The starting design is a nanobody against an eCIS core domain-containing protein from Bacteroidales.

Target sequence: MKEEGGAAAYTRGEVVCLGEGLLKKVNTKRLAKLLAHELFHVMTRNNIDFRKSMYKIIGFSILDKEIKFSDDVTERFISNPDVNHYDSYAMLSVDGKQQPCTMVICSDRDYAGGSFFDYVHIGLVPLDDKFSPVMKDGKMLMYKLDDASDFYDKVGRNTGYVINPEECLADNFSIALCGDVKELPNPEIINEIVSTIRNFNVD

Starting nanobody: QVQLQESGGGLVQAGGSLRLSCAASGSIEDFDSVGWYRQAPGKQREFVAISMEYGAFYAGSVKGRFTISRDNAKNTVYLQMNSLEPEDTAVYYCNVDVDGKNYWGQGTQVTVSA

In silico complex, binder last:
Amino acid sequence: MKEEGGAAAYTRGEVVCLGEGLLKKVNTKRLAKLLAHELFHVMTRNNIDFRKSMYKIIGFSILDKEIKFSDDVTERFISNPDVNHYDSYAMLSVDGKQQPCTMVICSDRDYAGGSFFDYVHIGLVPLDDKFSPVMKDGKMLMYKLDDASDFYDKVGRNTGYVINPEECLADNFSIALCGDVKELPNPEIINEIVSTIRNFNVD
Amino acid sequence: QVQLQESGGGLVQAGGSLRLSCAASGSIEDFDSVGWYRQAPGKQREFVAISMEYGAFYAGSVKGRFTISRDNAKNTVYLQMNSLEPEDTAVYYCNVDVDGKNYWGQGTQVTVSA
């Protein structure tokens, strides 16, 4: 197995895997940031208390169960193997009220050309009092990021990679460990990450 | 200018497997992304899988059945397709993105019989 998933770097259990070509071409600082990003996924995959503490920094909560979606809905979801759970939500202001929403990556159109990121969309799916997707007229409700007035108040703007809370935090974590924090839009997120790491007690 | 050549398509029974290959004329580790799309008769081309620096992404319809991979030494991108269904019948296209410009292969036919 050369490189699972085709990625230059990826995670398998507690192991960060690097492609041979990546090791030959990147400078030390970029390599360190890539490793830190993947280390975040290792840590969240293997430590639920760490995951909960990190997600809280950007206003996300972790449920004790997976959110269940119908099969026809999930066919339009775009999956990322580094993020293999639908078990988080944030309280967001959508449709004139604060409500729990989970994030999904999906396409609501056929591919019409252009880049991958022009094709996919981030959806906000409101959850009911049992943390199941809210249905209206037999269809799952879904809002755009722009429909949530407080989304960026919670996740900040240190990274544009906000496709889900896991990846947003992984980028912020890499910045906290390896990046230049002096000119960031939201240095407070970095400070909270550092503080959380320093105070995270391993018994 | 990037040239892409797909191979490995064919006829397979439902439940079977195929591995598609895409040979590239350049170094695939220098590409921003490498990926696979497909087009069934009478339908628009659709996304299947993509590999980027931080990871891979898959269409929901192929999740858990298809795996994208690459061999940088051979400049080849692969799509391992398991548990094939008749609905997977399509022409499969290799795609790469280099500095915002997309390059496409000529496609390889995959036909899954019931």

Residues are numbered sequentially along each chain, not by an antibody scheme. The nanobody binds side-on in the model, using CDR2 and its framework. Its Phe47, Ile50, Met52 and Phe57 gather around the target's Phe116, while Tyr37 and Trp104 rest against target Tyr111. Backbone hydrogen bonds tie it to the target's loops at Gly5, Gly6, Phe77 and Ser79.

All structures are computed, as is every verdict on whether binding rises, falls or holds; nothing is measured. Each mutant is compared with its parent, the best design so far. Substitutions are always in the nanobody, and their contact partners are the target's.

## Positions 56 and 57

In CDR2, Ala56 touches target Gly5, and Phe57 nestles among Ile78, Asn80, Phe116 and Ile163. What happens with isoleucine in place of Ala56 and tyrosine in place of Phe57?

The mutant ranks about the same, and the parent stays. Both residues keep the old contacts, and Tyr57 adds a hydrogen bond to target Tyr161 with no evident benefit.

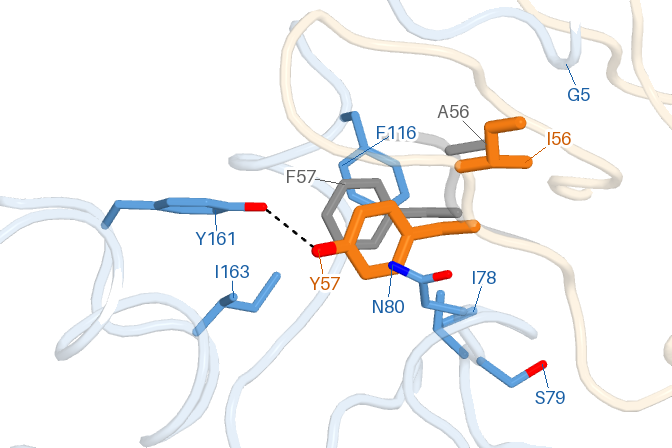
Isoleucine 56 and tyrosine 57 near target Gly5, Phe116 and Tyr161, with old side chains gray, new ones orange and target residues blue. Each close-up shows one of several predicted models, with close polar atoms joined by dashes; only those that persist from model to model count as bonds in the text.

## Positions 54 and 58

Tyr54 lies against target Leu34, His37 and Tyr161. Tyr58 pairs its backbone with Ser79 and leans on Pro81. How does CDR2 fare with arginine in place of Tyr54 and phenylalanine in place of Tyr58?

Predicted affinity is higher, and this mutant becomes the parent. Arg54 gives up Leu34 and His37 but keeps Tyr161 and forms a salt bridge with target Asp171. Phe58 retains the old contacts and adds a hydrogen bond from its backbone to Ser79. The charge pair is the likelier cause, though neither substitution is isolated here.

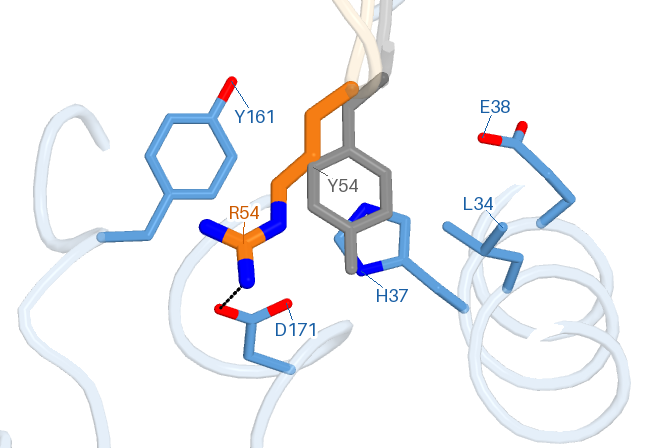
Arginine in place of Tyr54, with target Leu34, His37, Tyr161 and Asp171.

## Position 102

Asn102, in CDR3, only grazes target Tyr111 and Gly114. What does glutamine in place of Asn102 do?

The modelled interface improves greatly, and Gln102 is carried forward. It settles against target Gly114. Its extra methylene probably supplies the reach, although this modest contact hardly explains so large a gain.

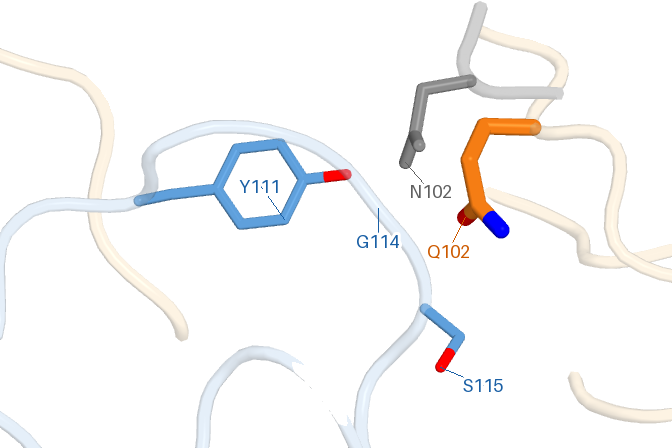
Glutamine in place of Asn102, beside target Tyr111, Gly114 and Ser115.

## Positions 58 and 59

Phe58 holds target Ser79 and Pro81, while Ala59 scarcely reaches Phe77 and Ile78. What follows from tyrosine in place of both Phe58 and Ala59?

The mutant ranks far worse and is dropped. Tyr58 keeps the backbone pairing and Pro81 but loses the extra bond to Ser79, and Tyr59 meets target Arg76. The starting design accommodates Tyr58, so suspicion falls on bulk at 59, beside the backbone pairing with the target's loop.

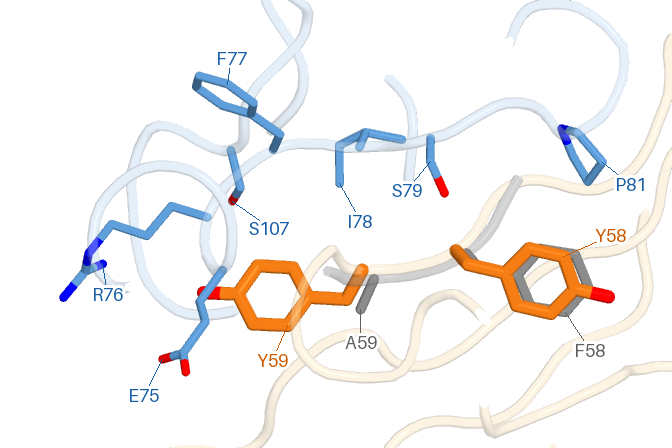
Tyrosines at 58 and 59, along the target loop from Arg76 to Pro81.

## Position 57

Phe57 still sits among target Ile78, Asn80, Phe116 and Ile163. What does tyrosine in place of Phe57 do alone?

Predicted affinity is essentially unchanged, so the parent stays. The ring keeps its neighbors, and the hydroxyl again bonds to target Tyr161. That bond may only repay the cost of taking the hydroxyl out of water.

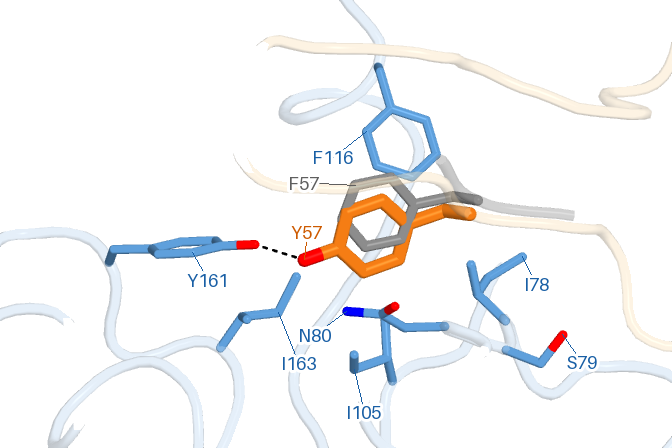
Tyrosine in place of Phe57, among target Ile78, Asn80, Phe116, Tyr161 and Ile163.

## Position 56

In this parent, Ala56 skims the target's Gly5 to Ala7 and Ser79 to Pro81 loops. How does proline in place of Ala56 fare?

It ranks level with the parent, which is kept. Pro56 contacts target Gly5 and Pro81, and the nanobody's Ser51 and Ile68 gain hydrogen bonds to Gly5. The rigid ring evidently fits, without a net gain.

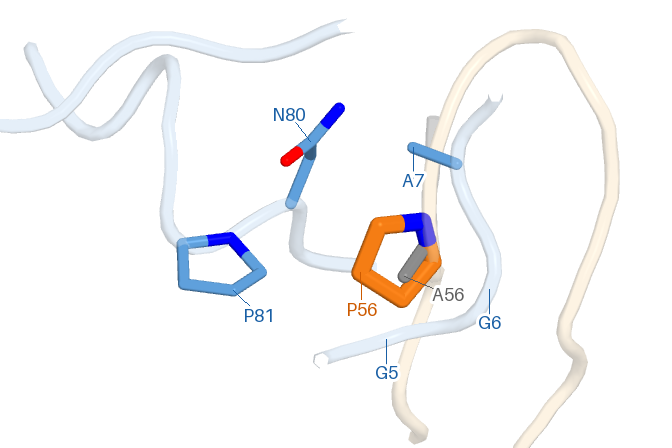
Proline in place of Ala56, between target Gly5 and Pro81.

## Positions 29 and 54

Glu29, in CDR1, touches target Lys25 and hydrogen-bonds to it through the backbone. Arg54 engages Tyr161 and Asp171. What comes of arginine in place of Glu29 and isoleucine in place of Arg54?

The modelled interface deteriorates sharply, and the mutant is set aside. Arg29 makes only faint contact with target Gly21 and Lys25. Ile54 touches Phe117 and Tyr161 but cannot form the salt bridge. A positive charge near a lysine and a lost charge pair could both contribute.

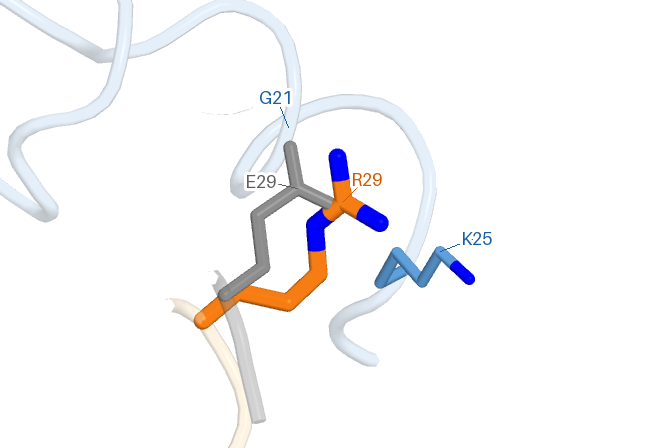
Arginine in place of Glu29, near target Gly21 and Lys25.

## Positions 53 and 97

Glu53, in CDR2, forms a salt bridge with target Arg30 and touches Leu34. Asp97, in CDR3, brushes Ser115. What is the effect of asparagine in place of Glu53 and tyrosine in place of Asp97?

Predicted affinity is lower, so the parent stands. Asn53, shorter and neutral, hardly reaches Arg30, and Tyr97 remains peripheral. The nanobody's Gln102 also trades its packing for hydrogen bonds to Tyr111 and Gly114. The lost salt bridge is a plausible but unproven cause.

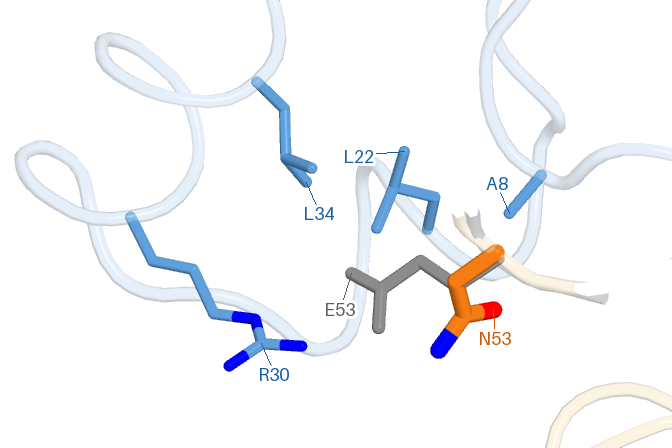
Asparagine in place of Glu53, with target Ala8, Arg30 and Leu34.

## Positions 51 and 58

Ser51 touches target Gly6 and hydrogen-bonds to its backbone, while Phe58 holds Ser79 and Pro81. What happens with glycine in place of Ser51 and threonine in place of Phe58?

This mutant ranks far below the parent and is discarded. Gly51 has no hydroxyl to offer, and Thr58 keeps the backbone pairing but loses Pro81. New contacts elsewhere with target Glu3 and Ala8 do not compensate. Glycine may also loosen CDR2, but the two effects cannot be separated.

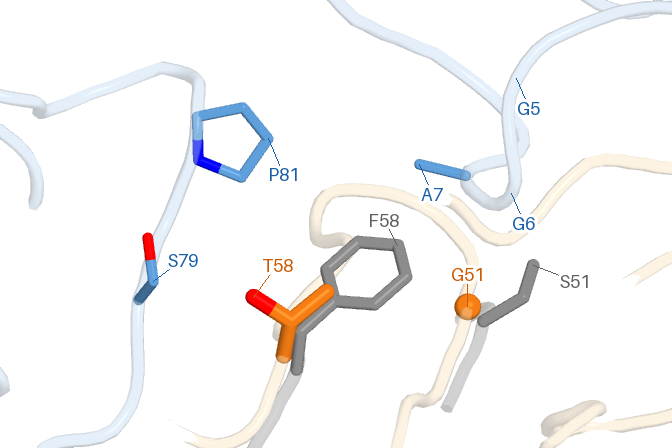
Glycine 51 and threonine 58, with target Gly6, Ser79 and Pro81.

## Positions 56, 57 and 59

Ala56 and Ala59 touch the target's loops only lightly, and Phe57 fills its site beside Phe116. What results from proline in place of Ala56, tyrosine in place of Phe57 and glycine in place of Ala59?

The modelled interface improves, and all three pass into the new parent. Pro56 meets target Gly5 and Pro81, Tyr57 bonds to Tyr161, and Gly59 stays marginal. The nanobody's Ser51 shifts its hydrogen bond from Gly6 to Gly5, and its Phe47 gains one from the backbone to Tyr119. Pro56 and Tyr57 are each neutral alone, so the gain presumably comes from Gly59 or from the combination.

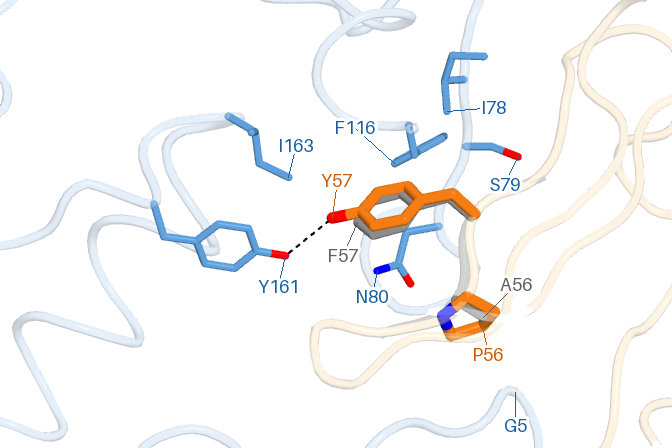
Proline 56 and tyrosine 57, with target Gly5, Asn80, Phe116 and Tyr161.

## Position 58

Phe58 pairs its backbone with target Ser79 and rests on Pro81. What does tyrosine in place of Phe58 do alone?

Predicted affinity holds steady, and the parent is retained. Both contacts persist, so the hydroxyl seems immaterial. This supports crediting Arg54 for the earlier gain and blaming Tyr59 for the earlier loss, although the parents differ.

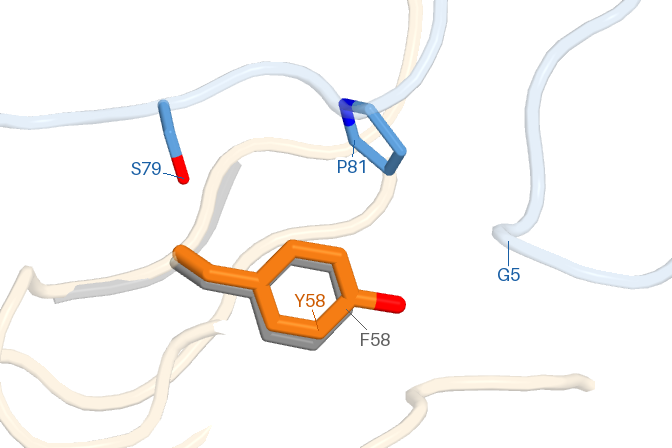
Tyrosine in place of Phe58, with target Ser79 and Pro81.

## Positions 50, 53 and 59

Ile50 contacts target Phe116, Glu53 engages Ala8 and Arg30, and Gly59 lies near Phe77 and Ile78. How does the design respond to phenylalanine in place of Ile50, isoleucine in place of Glu53 and threonine in place of Gly59?

It ranks far worse and is not kept. The model cannot place the nanobody reliably, so no new contacts can be read. Crowding at 50 or 59 and the missing charge at 53 are all possible causes.

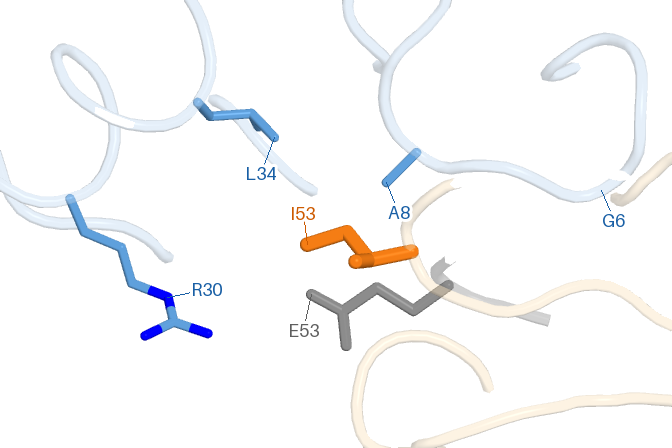
Isoleucine in place of Glu53, with target Ala8, Arg30 and Leu34.

## Positions 55, 57 and 58

Gly55 lies loosely beside target Ala7 and Asn80. Tyr57 sits by Phe116 and bonds to Tyr161, and Phe58 covers Pro81. What comes of glutamine in place of Gly55, phenylalanine in place of Tyr57 and alanine in place of Phe58?

Predicted affinity is much lower, and the parent remains. Gln55 hydrogen-bonds to target Asn80 and Tyr161, but the whole nanobody shifts. Phe57 loses Asn80, Ile163 and the bond to Tyr161, Ala58 loses Pro81, and framework Phe47 leaves Ile78. A side chain at 55 may wedge the surfaces apart, though it is not tested alone.

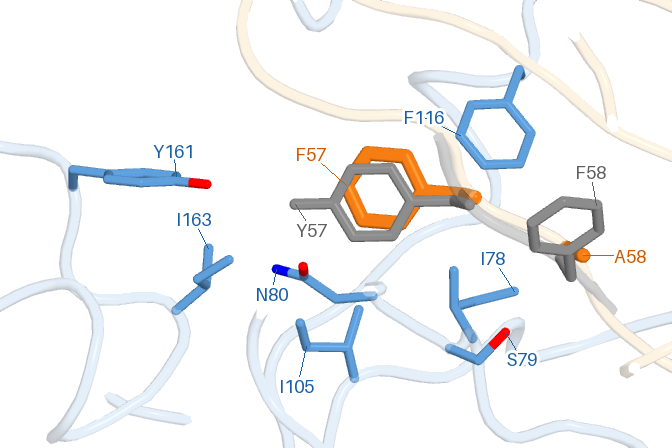
Phenylalanine 57 and alanine 58, with target Ile78, Asn80, Phe116 and Ile163.

## Position 102 again

Gln102 rests against target Gly114. What does asparagine in place of Gln102 do in this parent?

The modelled interface deteriorates markedly, so glutamine stays. Asn102 hydrogen-bonds to the backbone of Gly114 but loses the packing. The nanobody's Arg45 also loses its packing with target Tyr111, and Phe47 its bond to Tyr119. Both directions of this swap favor glutamine, suggesting that reach matters more than that hydrogen bond.

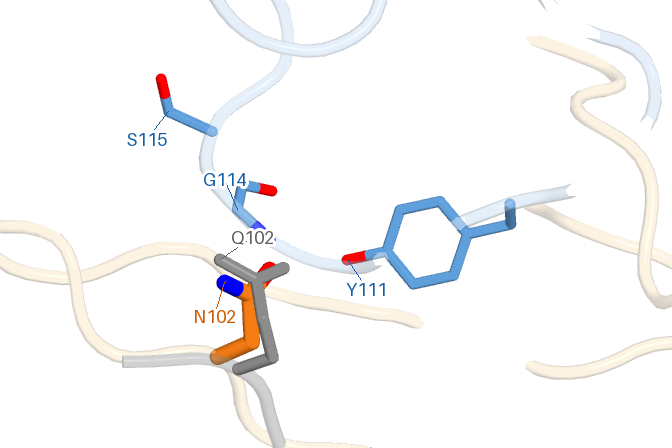
Asparagine in place of Gln102, beside target Tyr111, Gly114 and Ser115.

## Position 58 again

Phe58 offers target Ser79 its backbone and Pro81 its ring. How does isoleucine in place of Phe58 fare?

The two rank about equally, and the parent is kept. Ile58 loses Pro81 but preserves the backbone pairing. The ring therefore seems dispensable, and losing Pro81 is unlikely by itself to explain the results with threonine or alanine here.

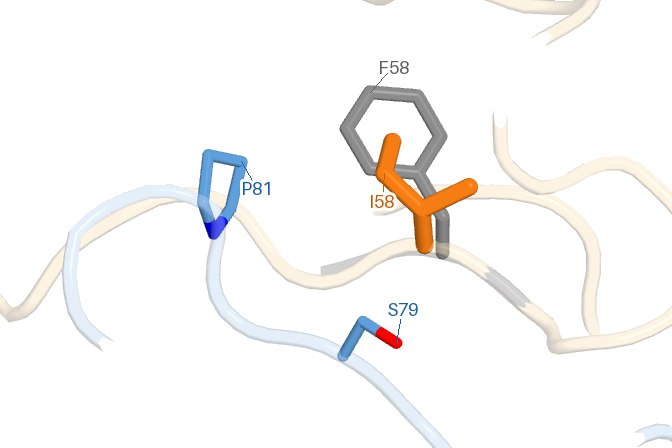
Isoleucine in place of Phe58, with target Ser79 and Pro81.

## Position 57 again

Tyr57 contacts target Ile78, Asn80, Phe116 and Ile163 and bonds to Tyr161. What happens with phenylalanine in place of Tyr57?

The modelled interface is about as good, and the parent stays. Phe57 loses the hydrogen bond but keeps the packing, so the hydroxyl again appears optional.

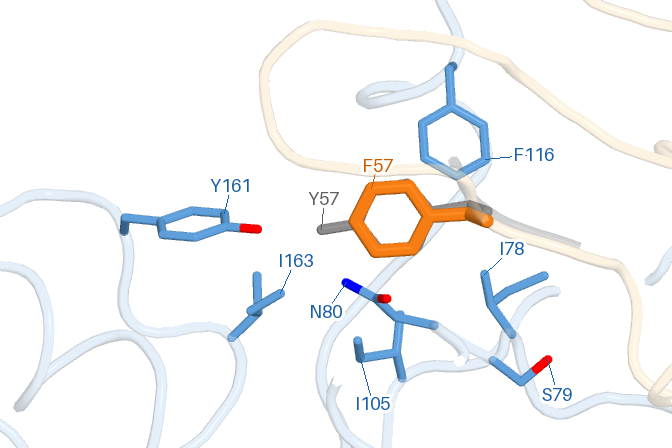
Phenylalanine in place of Tyr57, among target Ile78, Phe116, Tyr161 and Ile163.

## Positions 53, 54 and 57

Glu53 pairs with target Arg30 and the backbone of Ala8, Arg54 with Asp171, and Tyr57 with Tyr161. What follows from proline in place of Glu53, tyrosine in place of Arg54 and phenylalanine in place of Tyr57?

The mutant ranks worse and is dropped. Pro53 only brushes target Ala7, losing both salt bridge and backbone bond. Tyr54 keeps Tyr161 but not Asp171, and Phe57 packs as before. Since Phe57 alone is neutral, the loss probably lies at 53, 54 or both.

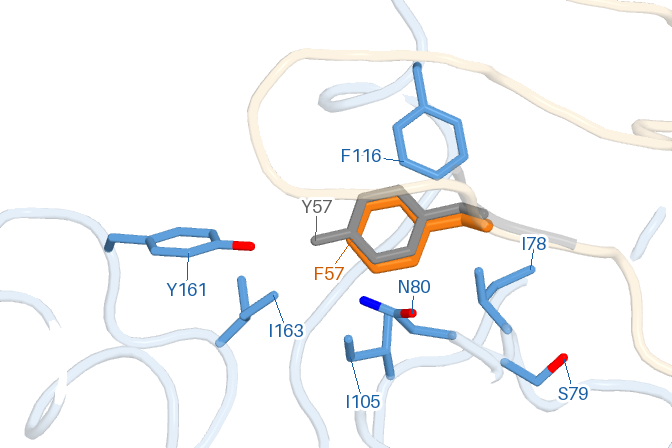
Phenylalanine in place of Tyr57, with target Ile78, Asn80, Phe116 and Tyr161.

## What this target wants

The best design carries Arg54, Pro56, Tyr57, Phe58, Gly59 and Gln102. It ranks far better than the start, and its interface is predicted with confidence.

Final nanobody: QVQLQESGGGLVQAGGSLRLSCAASGSIEDFDSVGWYRQAPGKQREFVAISMERGPYFGGSVKGRFTISRDNAKNTVYLQMNSLEPEDTAVYYCNVDVDGKQYWGQGTQVTVSA

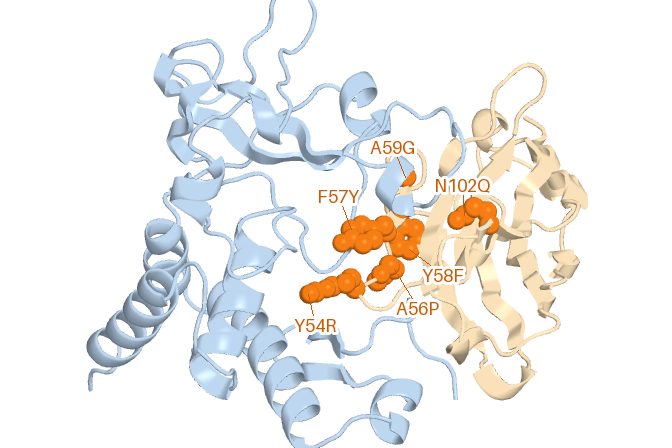
The final complex, with the target pale blue, the nanobody pale orange and side chains that differ from the start as orange spheres.

The predictions favor a hydrophobic cluster around target Phe116, supplied by the nanobody's Phe47, Ile50, Met52 and either phenylalanine or tyrosine at 57. Framework Tyr37, Arg45 and Trp104 hold target Tyr111. Nearby, glutamine at 102, reaching target Gly114, is the best-supported single choice.

They also favor complementary charges: arginine at 54 for target Asp171, glutamate at 53 for Arg30, and glutamate at 29 near Lys24 and Lys25. This evidence comes from combined substitutions and is less certain. Position 58 seems to need mainly its backbone pairing with target Ser79, and accepts phenylalanine, tyrosine or isoleucine. Position 56 tolerates alanine, isoleucine or proline.

The predictions argue against asparagine at 102 and, more tentatively, against larger residues at 55 and 59, removing the Ser51 hydroxyl, or giving up the salt bridges. An added hydrogen bond is no guarantee of higher predicted affinity.